The surface covered by this 90-residue minibinder combines an exposed strand edge, a neighboring helix with nonpolar side chains, and a rim of charged residues. It belongs to an NYN domain-containing protein from Actinomycetota. Nothing here is measured experimentally: every structure and binding effect is a computational prediction.

Target: MSSNLSYSDLTTARWKSDSQVDWRSMLYTTGVTRGRRLVLIDIENIVGGGVEKPVQVFAAQAALTAAIGQRPDDHIILGCGRFSVAVVGFEWKGSPRLVFRAGRDGADLALLDVLETERVGERFSEVVLVSGDGIFAEAVSRLGGEGVGVTVVSRPEACARTLRMASAQTLDLAYDVDSFQEAA

Starting binder: MSDKEINISINKRDFDFDDPEDVEYIKEFFTSKNAKVYINFTGSIPSKQFDKFKKAILSSVKGGEVRLLRATKDPDTGKYTRALFEVKKK

In silico complex, binder last:
Amino acid sequence: MSSNLSYSDLTTARWKSDSQVDWRSMLYTTGVTRGRRLVLIDIENIVGGGVEKPVQVFAAQAALTAAIGQRPDDHIILGCGRFSVAVVGFEWKGSPRLVFRAGRDGADLALLDVLETERVGERFSEVVLVSGDGIFAEAVSRLGGEGVGVTVVSRPEACARTLRMASAQTLDLAYDVDSFQEAA
Amino acid sequence: MSDKEINISINKRDFDFDDPEDVEYIKEFFTSKNAKVYINFTGSIPSKQFDKFKKAILSSVKGGEVRLLRATKDPDTGKYTRALFEVKKK
Repeated sequence: MSSNLSYSDLTTARWKSDSQVDWRSMLYTTGVTRGRRLVLIDIENIVGGGVEKPVQVFAAQAALTAAIGQRPDDHIILGCGRFSVAVVGFEWKGSPRLVFRAGRDGADLALLDVLETERVGERFSEVVLVSGDGIFAEAVSRLGGEGVGVTVVSRPEACARTLRMASAQTLDLAYDVDSFQEAA
Repeated sequence: MSDKEINISINKRDFDFDDPEDVEYIKEFFTSKNAKVYINFTGSIPSKQFDKFKKAILSSVKGGEVRLLRATKDPDTGKYTRALFEVKKK
């Protein structure tokens, strides 16, 4: 059953369920993934530290939903640190694609790897980056040059100037870091 | 079934399948709650590494069962690209 699929079709596998839509066929015939929104989330950036408690996940997800809404066909990739990945994975409503990496800035680096190796500019016309970290500024600028509309979502005090300047727009995230850090 | 669906990507550049400490971080997905755990191996992994990983995951169970429901290989290389595990707690 091998078909003459392009190499880009091989990088878009959504294997979550083989009984669902044949996404190879969709990509091959329509390029439909370009109409979907990619949402990249650094939840530790939202929270302002490690994620230890379910309430931190619920509040972060609620704040994001208030800022950008919820679309059924959003492609959601959630980056978090190694020690947060389980609580985030279980408590985030839905089944986002989890990426993680050990070490300092592991969530950022895992999300950057997606941006650099998964042909995002060819697959999506709209990207939401939920992080204010300046490490993303160069990647966001590059996506803009590829015709991708990048929206940065961040707490306003946490958004690096270089990232704000690189993005097509920014949206404020209403998350109260002090509320949950004090409860720890 | 309305079990939690966990969807993770493991990049072999960032994950040493021979290092028990790296494997320990994802074992929590297999020991906590009922779940279906979907794993994408970015960069695909050789069968020997997958077998070690599978054995580590299946041996981690306390108070329940973990089953490998599906594993996908690239037909040209024989390397694993995806796996689906099911976790049932008792």

The binder's first strand pairs with the target's strand at L98, while its first helix lies across target R82, V85, A86 and F90. Each design mutates the best binder so far, called the template, and is compared with it.

## F29M

Does F29M, in the binder's first helix, reduce its hold on the target? Yes, the predicted hold is weaker. The phenylalanine rests against target V85, A86, F90 and L98, whereas methionine reaches only V85 and A86. Binder I8 and A35 gain contacts and E28 loses one. A broad ring probably fills this nonpolar patch better than a flexible chain.

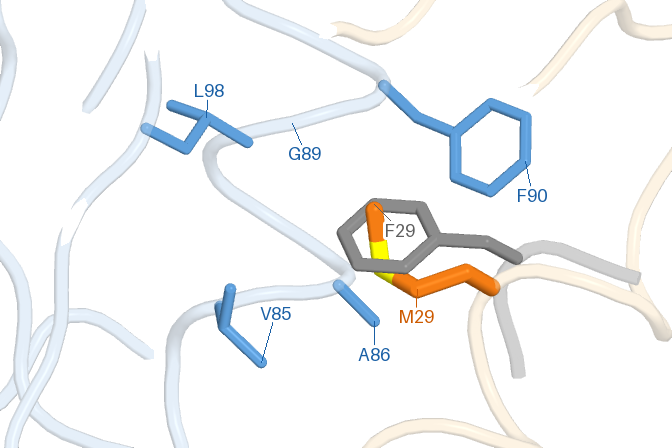
F29M near target V85, A86, F90 and L98, with the old side chain gray, the new one orange and target residues blue. The close-ups each come from a single predicted structure, whose polar contacts are dashed; the text counts only contacts that most of the models share.

## I8R

Does I8R, in the first strand, compromise binding? Yes, predicted binding suffers badly. The isoleucine sits against target L98, and with arginine the binder has no reliable placement. A long, charged side chain likely fits poorly in these greasy surroundings.

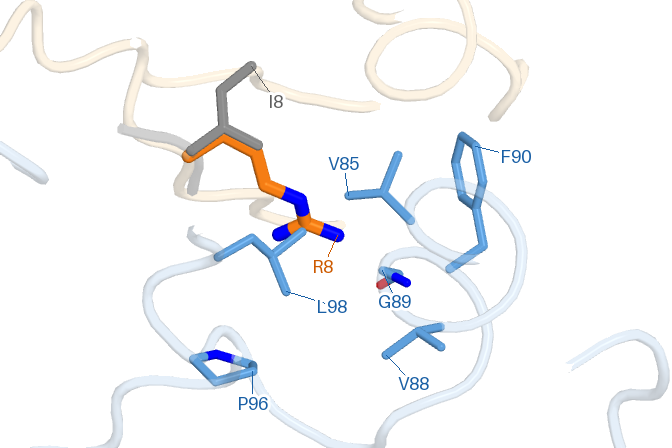
I8R overlaid on the template's pose, near target V85, F90 and L98.

## Y25E+A83L

Does Y25E+A83L improve, impair or maintain binding? It likely impairs it. In the first helix, Y25 touches target R82 and F83, while glutamate touches R82 and F100 in a shifted pose. In the fourth strand, A83 grazes target W15, but leucine makes no lasting contact. Binder E21 gains a salt bridge to target R82, evidently without making up the loss. Neither mutation can be blamed alone.

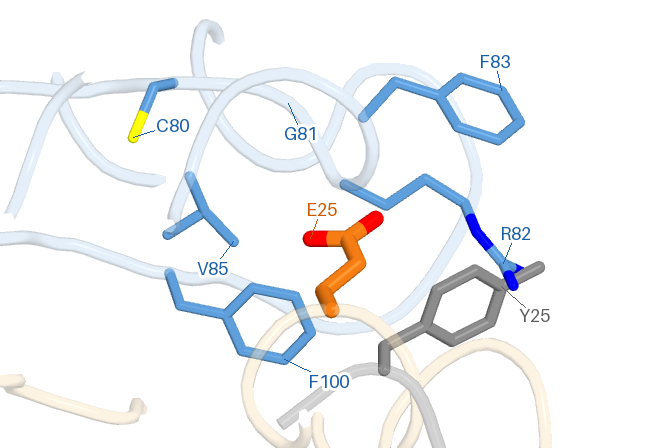
Y25E near target R82, F83, V85 and F100.

## I8Y

Does I8Y improve affinity? No, predicted affinity drops sharply. Tyrosine replaces the isoleucine against target L98, and no dependable pose emerges. Taken with I8R, this suggests that the site needs a compact, nonpolar side chain.

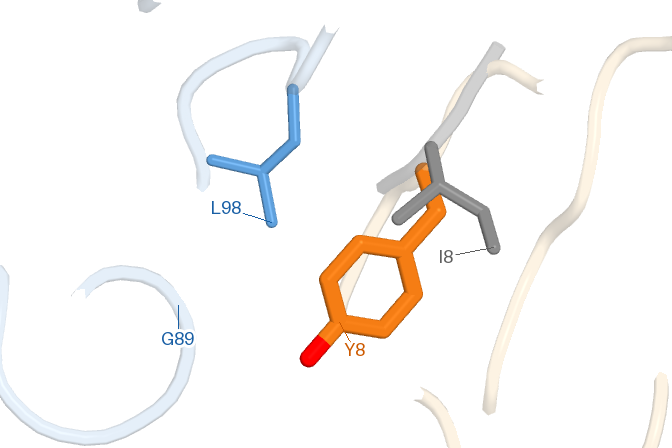
I8Y overlaid on the template's pose, near target G89 and L98.

## K4E+I8T

Is K4E+I8T a tighter or looser binder than the template? Much looser, by prediction, and its placement is uncertain. In the first strand, K4 lies against target F90 and hydrogen-bonds to the backbone of W92 and G94. Glutamate cannot donate those bonds, and threonine offers target L98 less nonpolar surface than I8 does. Either change could be responsible.

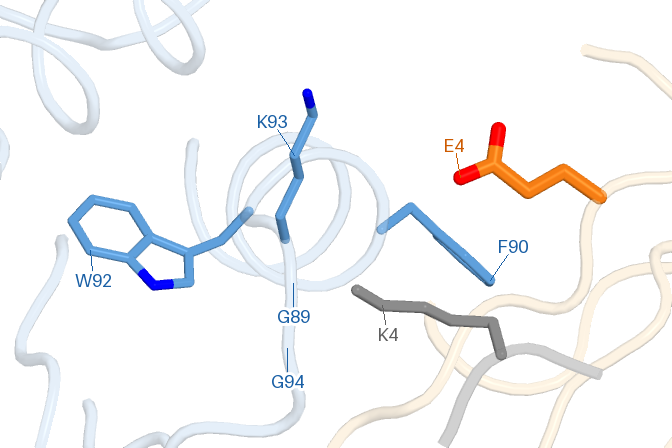
K4E overlaid on the template's pose, near target F90, W92 and G94.

## R82H

Does R82H, in the binder's fourth strand, loosen its grip? No, the predicted grip is about the same. The arginine leans on target W15. Histidine keeps that contact and adds W23 as the pose shifts, so arginine seems dispensable here. The template is unchanged.

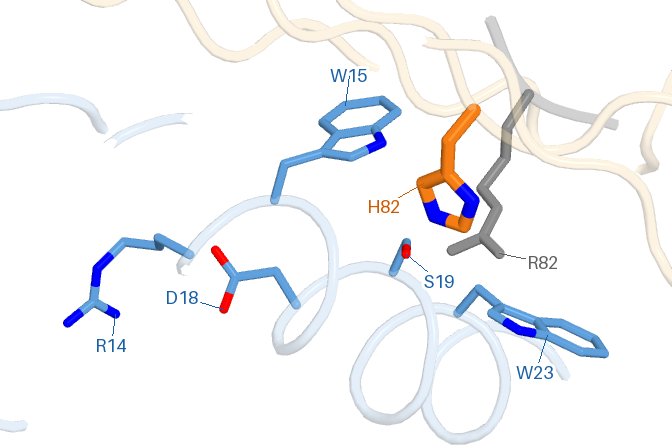
Binder R82H near target W15 and W23.

## N7F

Does N7F compromise binding? Yes, severely in the prediction, which finds no convincing pose. N7 sits in the first strand and pairs with target L98 through its backbone. Phenylalanine could in principle do the same, so that bond alone doesn't explain the result. The ring may crowd the junction between the strands.

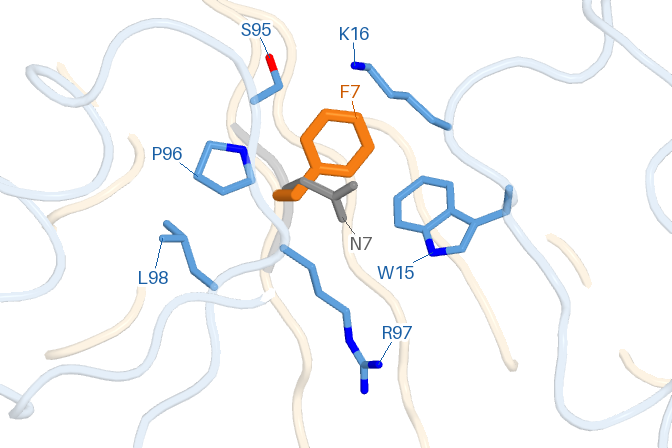
N7F overlaid on the template's pose, near target W15, K16, R97 and L98.

## D14N+S32R

What does D14N+S32R do to binding? It likely improves it, and this design becomes the template. In the loop after the first strand, D14 forms a salt bridge with target R101 but sits near the like-charged D113. Asparagine gives up the bridge, still touches R101 and hydrogen-bonds to D113.

In the loop after the first helix, S32 touches target F90, while arginine spans both A86 and F90. The pose shifts, adding a salt bridge from binder E21 to target R82. Reduced repulsion and broader packing are both plausible causes, and this design cannot separate them.

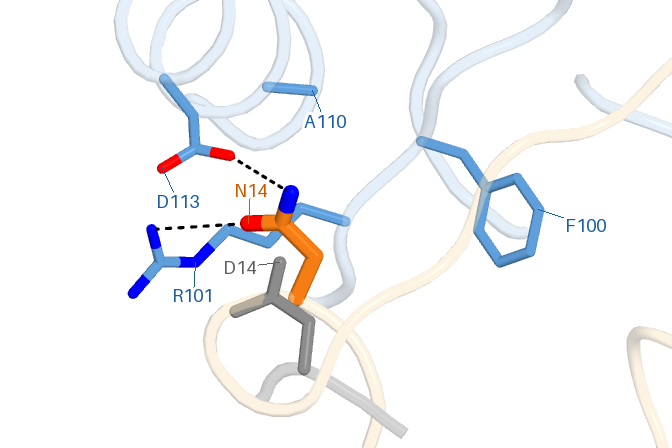
D14N near target R101 and D113.

## S9P

Does S9P raise affinity? No, computed affinity falls steeply, and no trustworthy pose remains. In the first strand, S9 contacts and hydrogen-bonds to target R97, and pairs with the backbone of L98. Proline lacks both the hydroxyl and the backbone NH, so it probably disrupts the strand pairing.

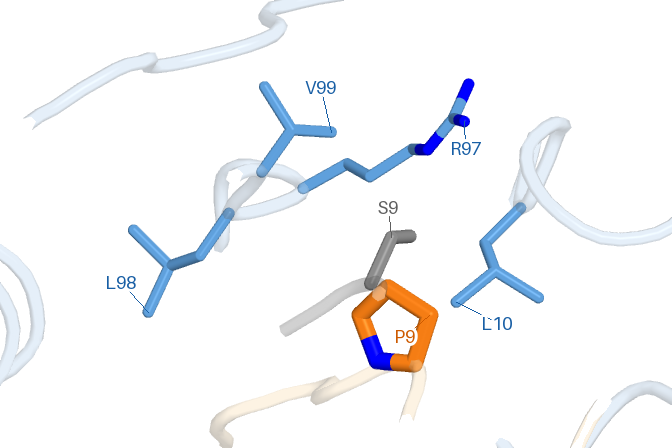
S9P near target R97, L98 and V99.

## E5M

Does E5M bind more tightly or loosely than the template? Neither: predicted affinity is about equal, and the template stays. Both glutamate and methionine bond to target S95 through the backbone of the binder's first strand, which may explain the tolerance. The pose shifts, and binder E21 loses its salt bridge to target R82 at no apparent cost.

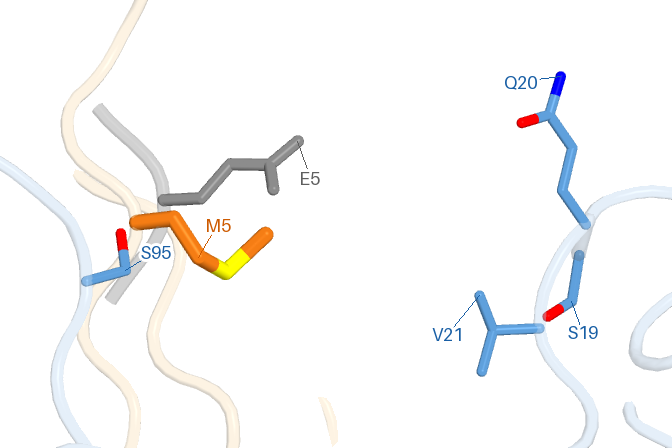
E5M near target V21 and S95.

## I6P

Does I6P weaken the binder's hold? Yes, the modelled hold is far weaker, with no clear binding position. I6 nestles against target G89 and F90. Proline removes the branched side chain and constrains the backbone, likely distorting the first strand.

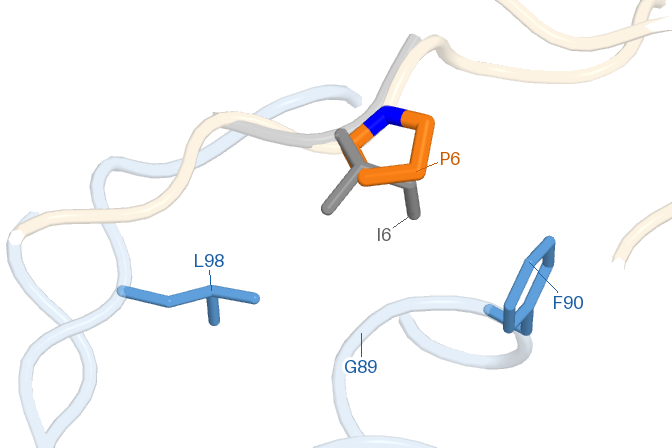
I6P overlaid on the template's pose, near target G89, F90 and L98.

## E5D+S9A

Is binding compromised by E5D+S9A? Yes, the predicted loss is large. Although the pose shifts, both first-strand positions keep their backbone bonds, to target S95 and L98 respectively. Alanine still touches target R97 but loses serine's hydrogen bond to it. That bond may matter, but aspartate also tends to destabilize strands, and tolerating methionine at position 5 does not clear it of blame.

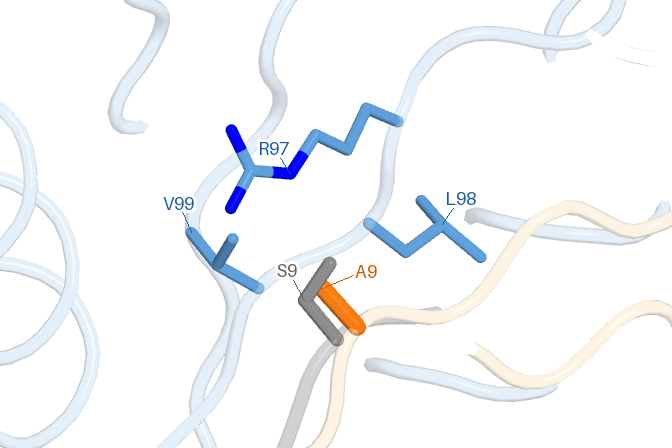
S9A near target R97, L98 and V99.

## N40E

Does N40E, in the second strand, help, hurt or preserve binding? It likely helps, and it joins the template. The asparagine has no stable target contact, and glutamate only brushes target R97. Binder R70 also gains contact with target W15, while binder R82 loses touch with target T11. Attraction to the positive R97 is plausible, though such light contact explains little.

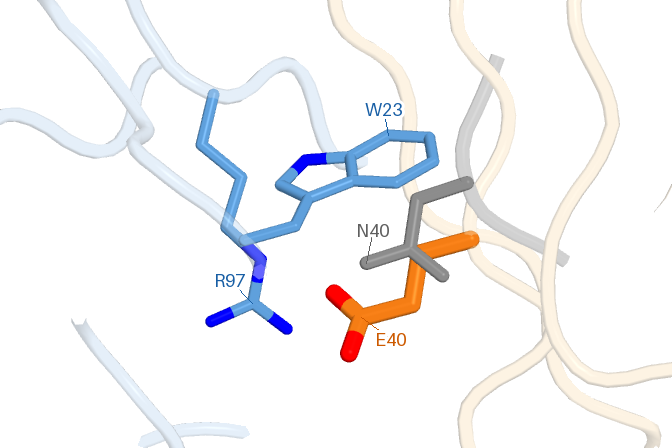
N40E near target W23 and R97.

## Y25V

Does Y25V improve affinity? Yes, predicted affinity rises, and this becomes the template. By now Y25 touches target G81, R82, V85 and F100, and hydrogen-bonds to the backbone of G81 and R82. Valine loses those bonds and the G81 contact but keeps the rest. Elsewhere, binder N14 settles against target D113 and binder I10 leaves F100.

A small nonpolar side chain may seat the helix more comfortably. That reading also fits the poorer design with a charged glutamate here, although it carried a second mutation.

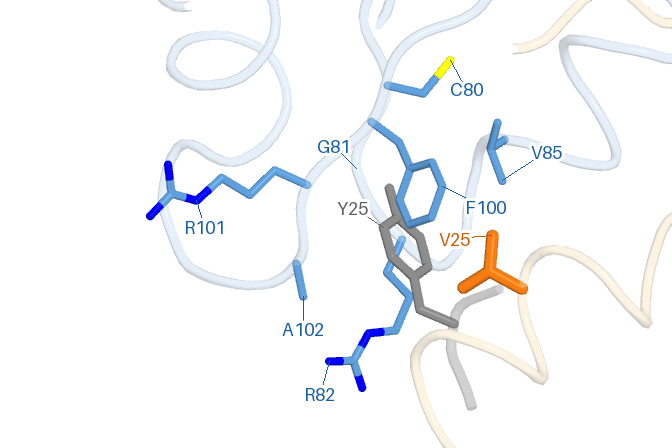
Y25V near target G81, R82, V85 and F100.

## N14H+R82H

Is N14H+R82H tighter or looser than the template? Neither, according to the prediction, so it is not kept. N14 touches and hydrogen-bonds to target R101 and D113, whereas histidine engages only R101. At binder position 82, histidine loses arginine's contact with target W15. As the pose shifts, binder N11 and R13 also release D113, while E40 forms a salt bridge with target R97, perhaps compensating.

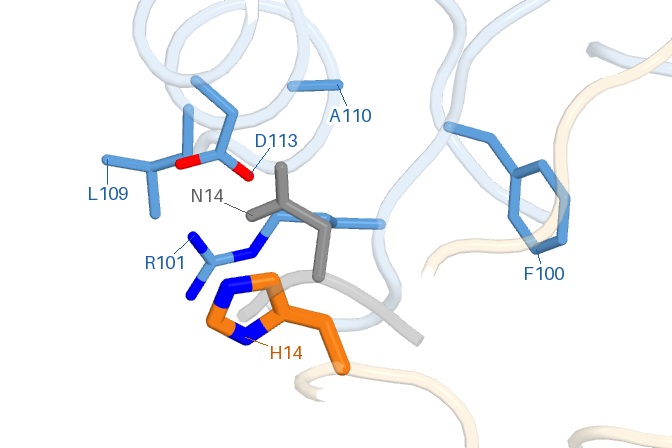
N14H near target R101 and D113.

## K73E

Does K73E, in the third strand, reduce the binder's hold? No, the expected hold is essentially unaffected, and the template stands. Neither lysine nor glutamate makes sustained contact with the target, which may be why reversing the charge matters little. The pose shifts, and binder R70 loses its contact with target W15.

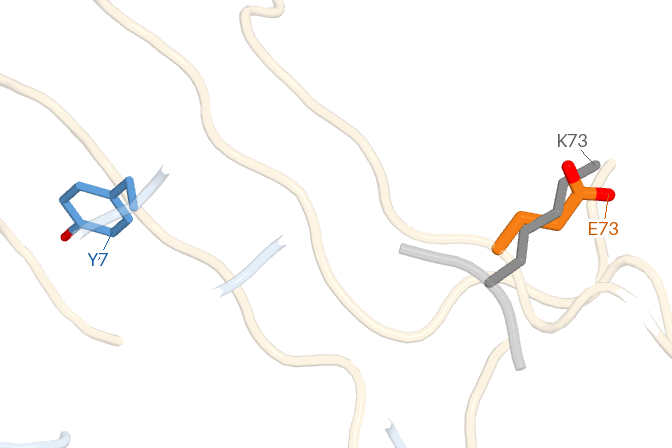
K73E with target Y7.

## What this target favors

The best design carries D14N+Y25V+S32R+N40E. It is predicted to bind far better than the starting binder, with a confidently modelled interface.

Final binder: MSDKEINISINKRNFDFDDPEDVEVIKEFFTRKNAKVYIEFTGSIPSKQFDKFKKAILSSVKGGEVRLLRATKDPDTGKYTRALFEVKKK

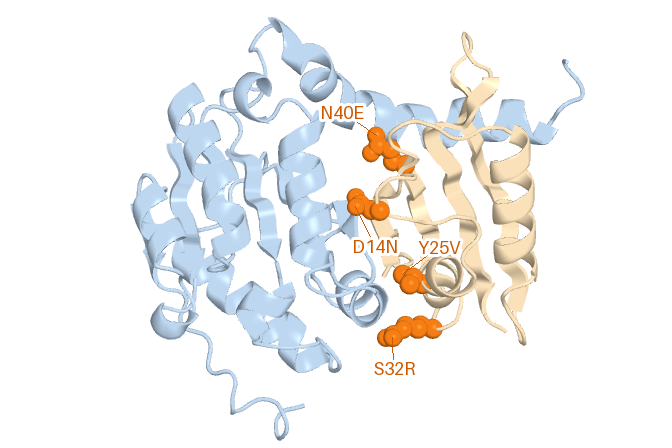
The final complex, with the target pale blue, the binder pale orange and side chains that differ from the start as orange spheres.

Above all, the predictions favor an intact first strand in the binder, paired with target L98. Keep compact, nonpolar I6 and I8 against target G89, F90, L98 and F100, and keep N7 for the pairing. K4 and S9 are worth retaining for their hydrogen bonds, though the evidence for those side chains comes from paired mutations. Avoid proline at 6 or 9, a bulky ring at 7 or 8, and arginine at 8. Position 5 accepts methionine, but aspartate is suspect.

On the binder's first helix, the models prefer aromatic F29 across target V85, A86, F90 and L98, with a small nonpolar residue at 25. Around the rim, they favor a neutral polar residue at 14 together with arginine at 32, and glutamate at 40 near target R97. Binder positions 73 and 82 appear tolerant, with no predicted gain from the substitutions tried.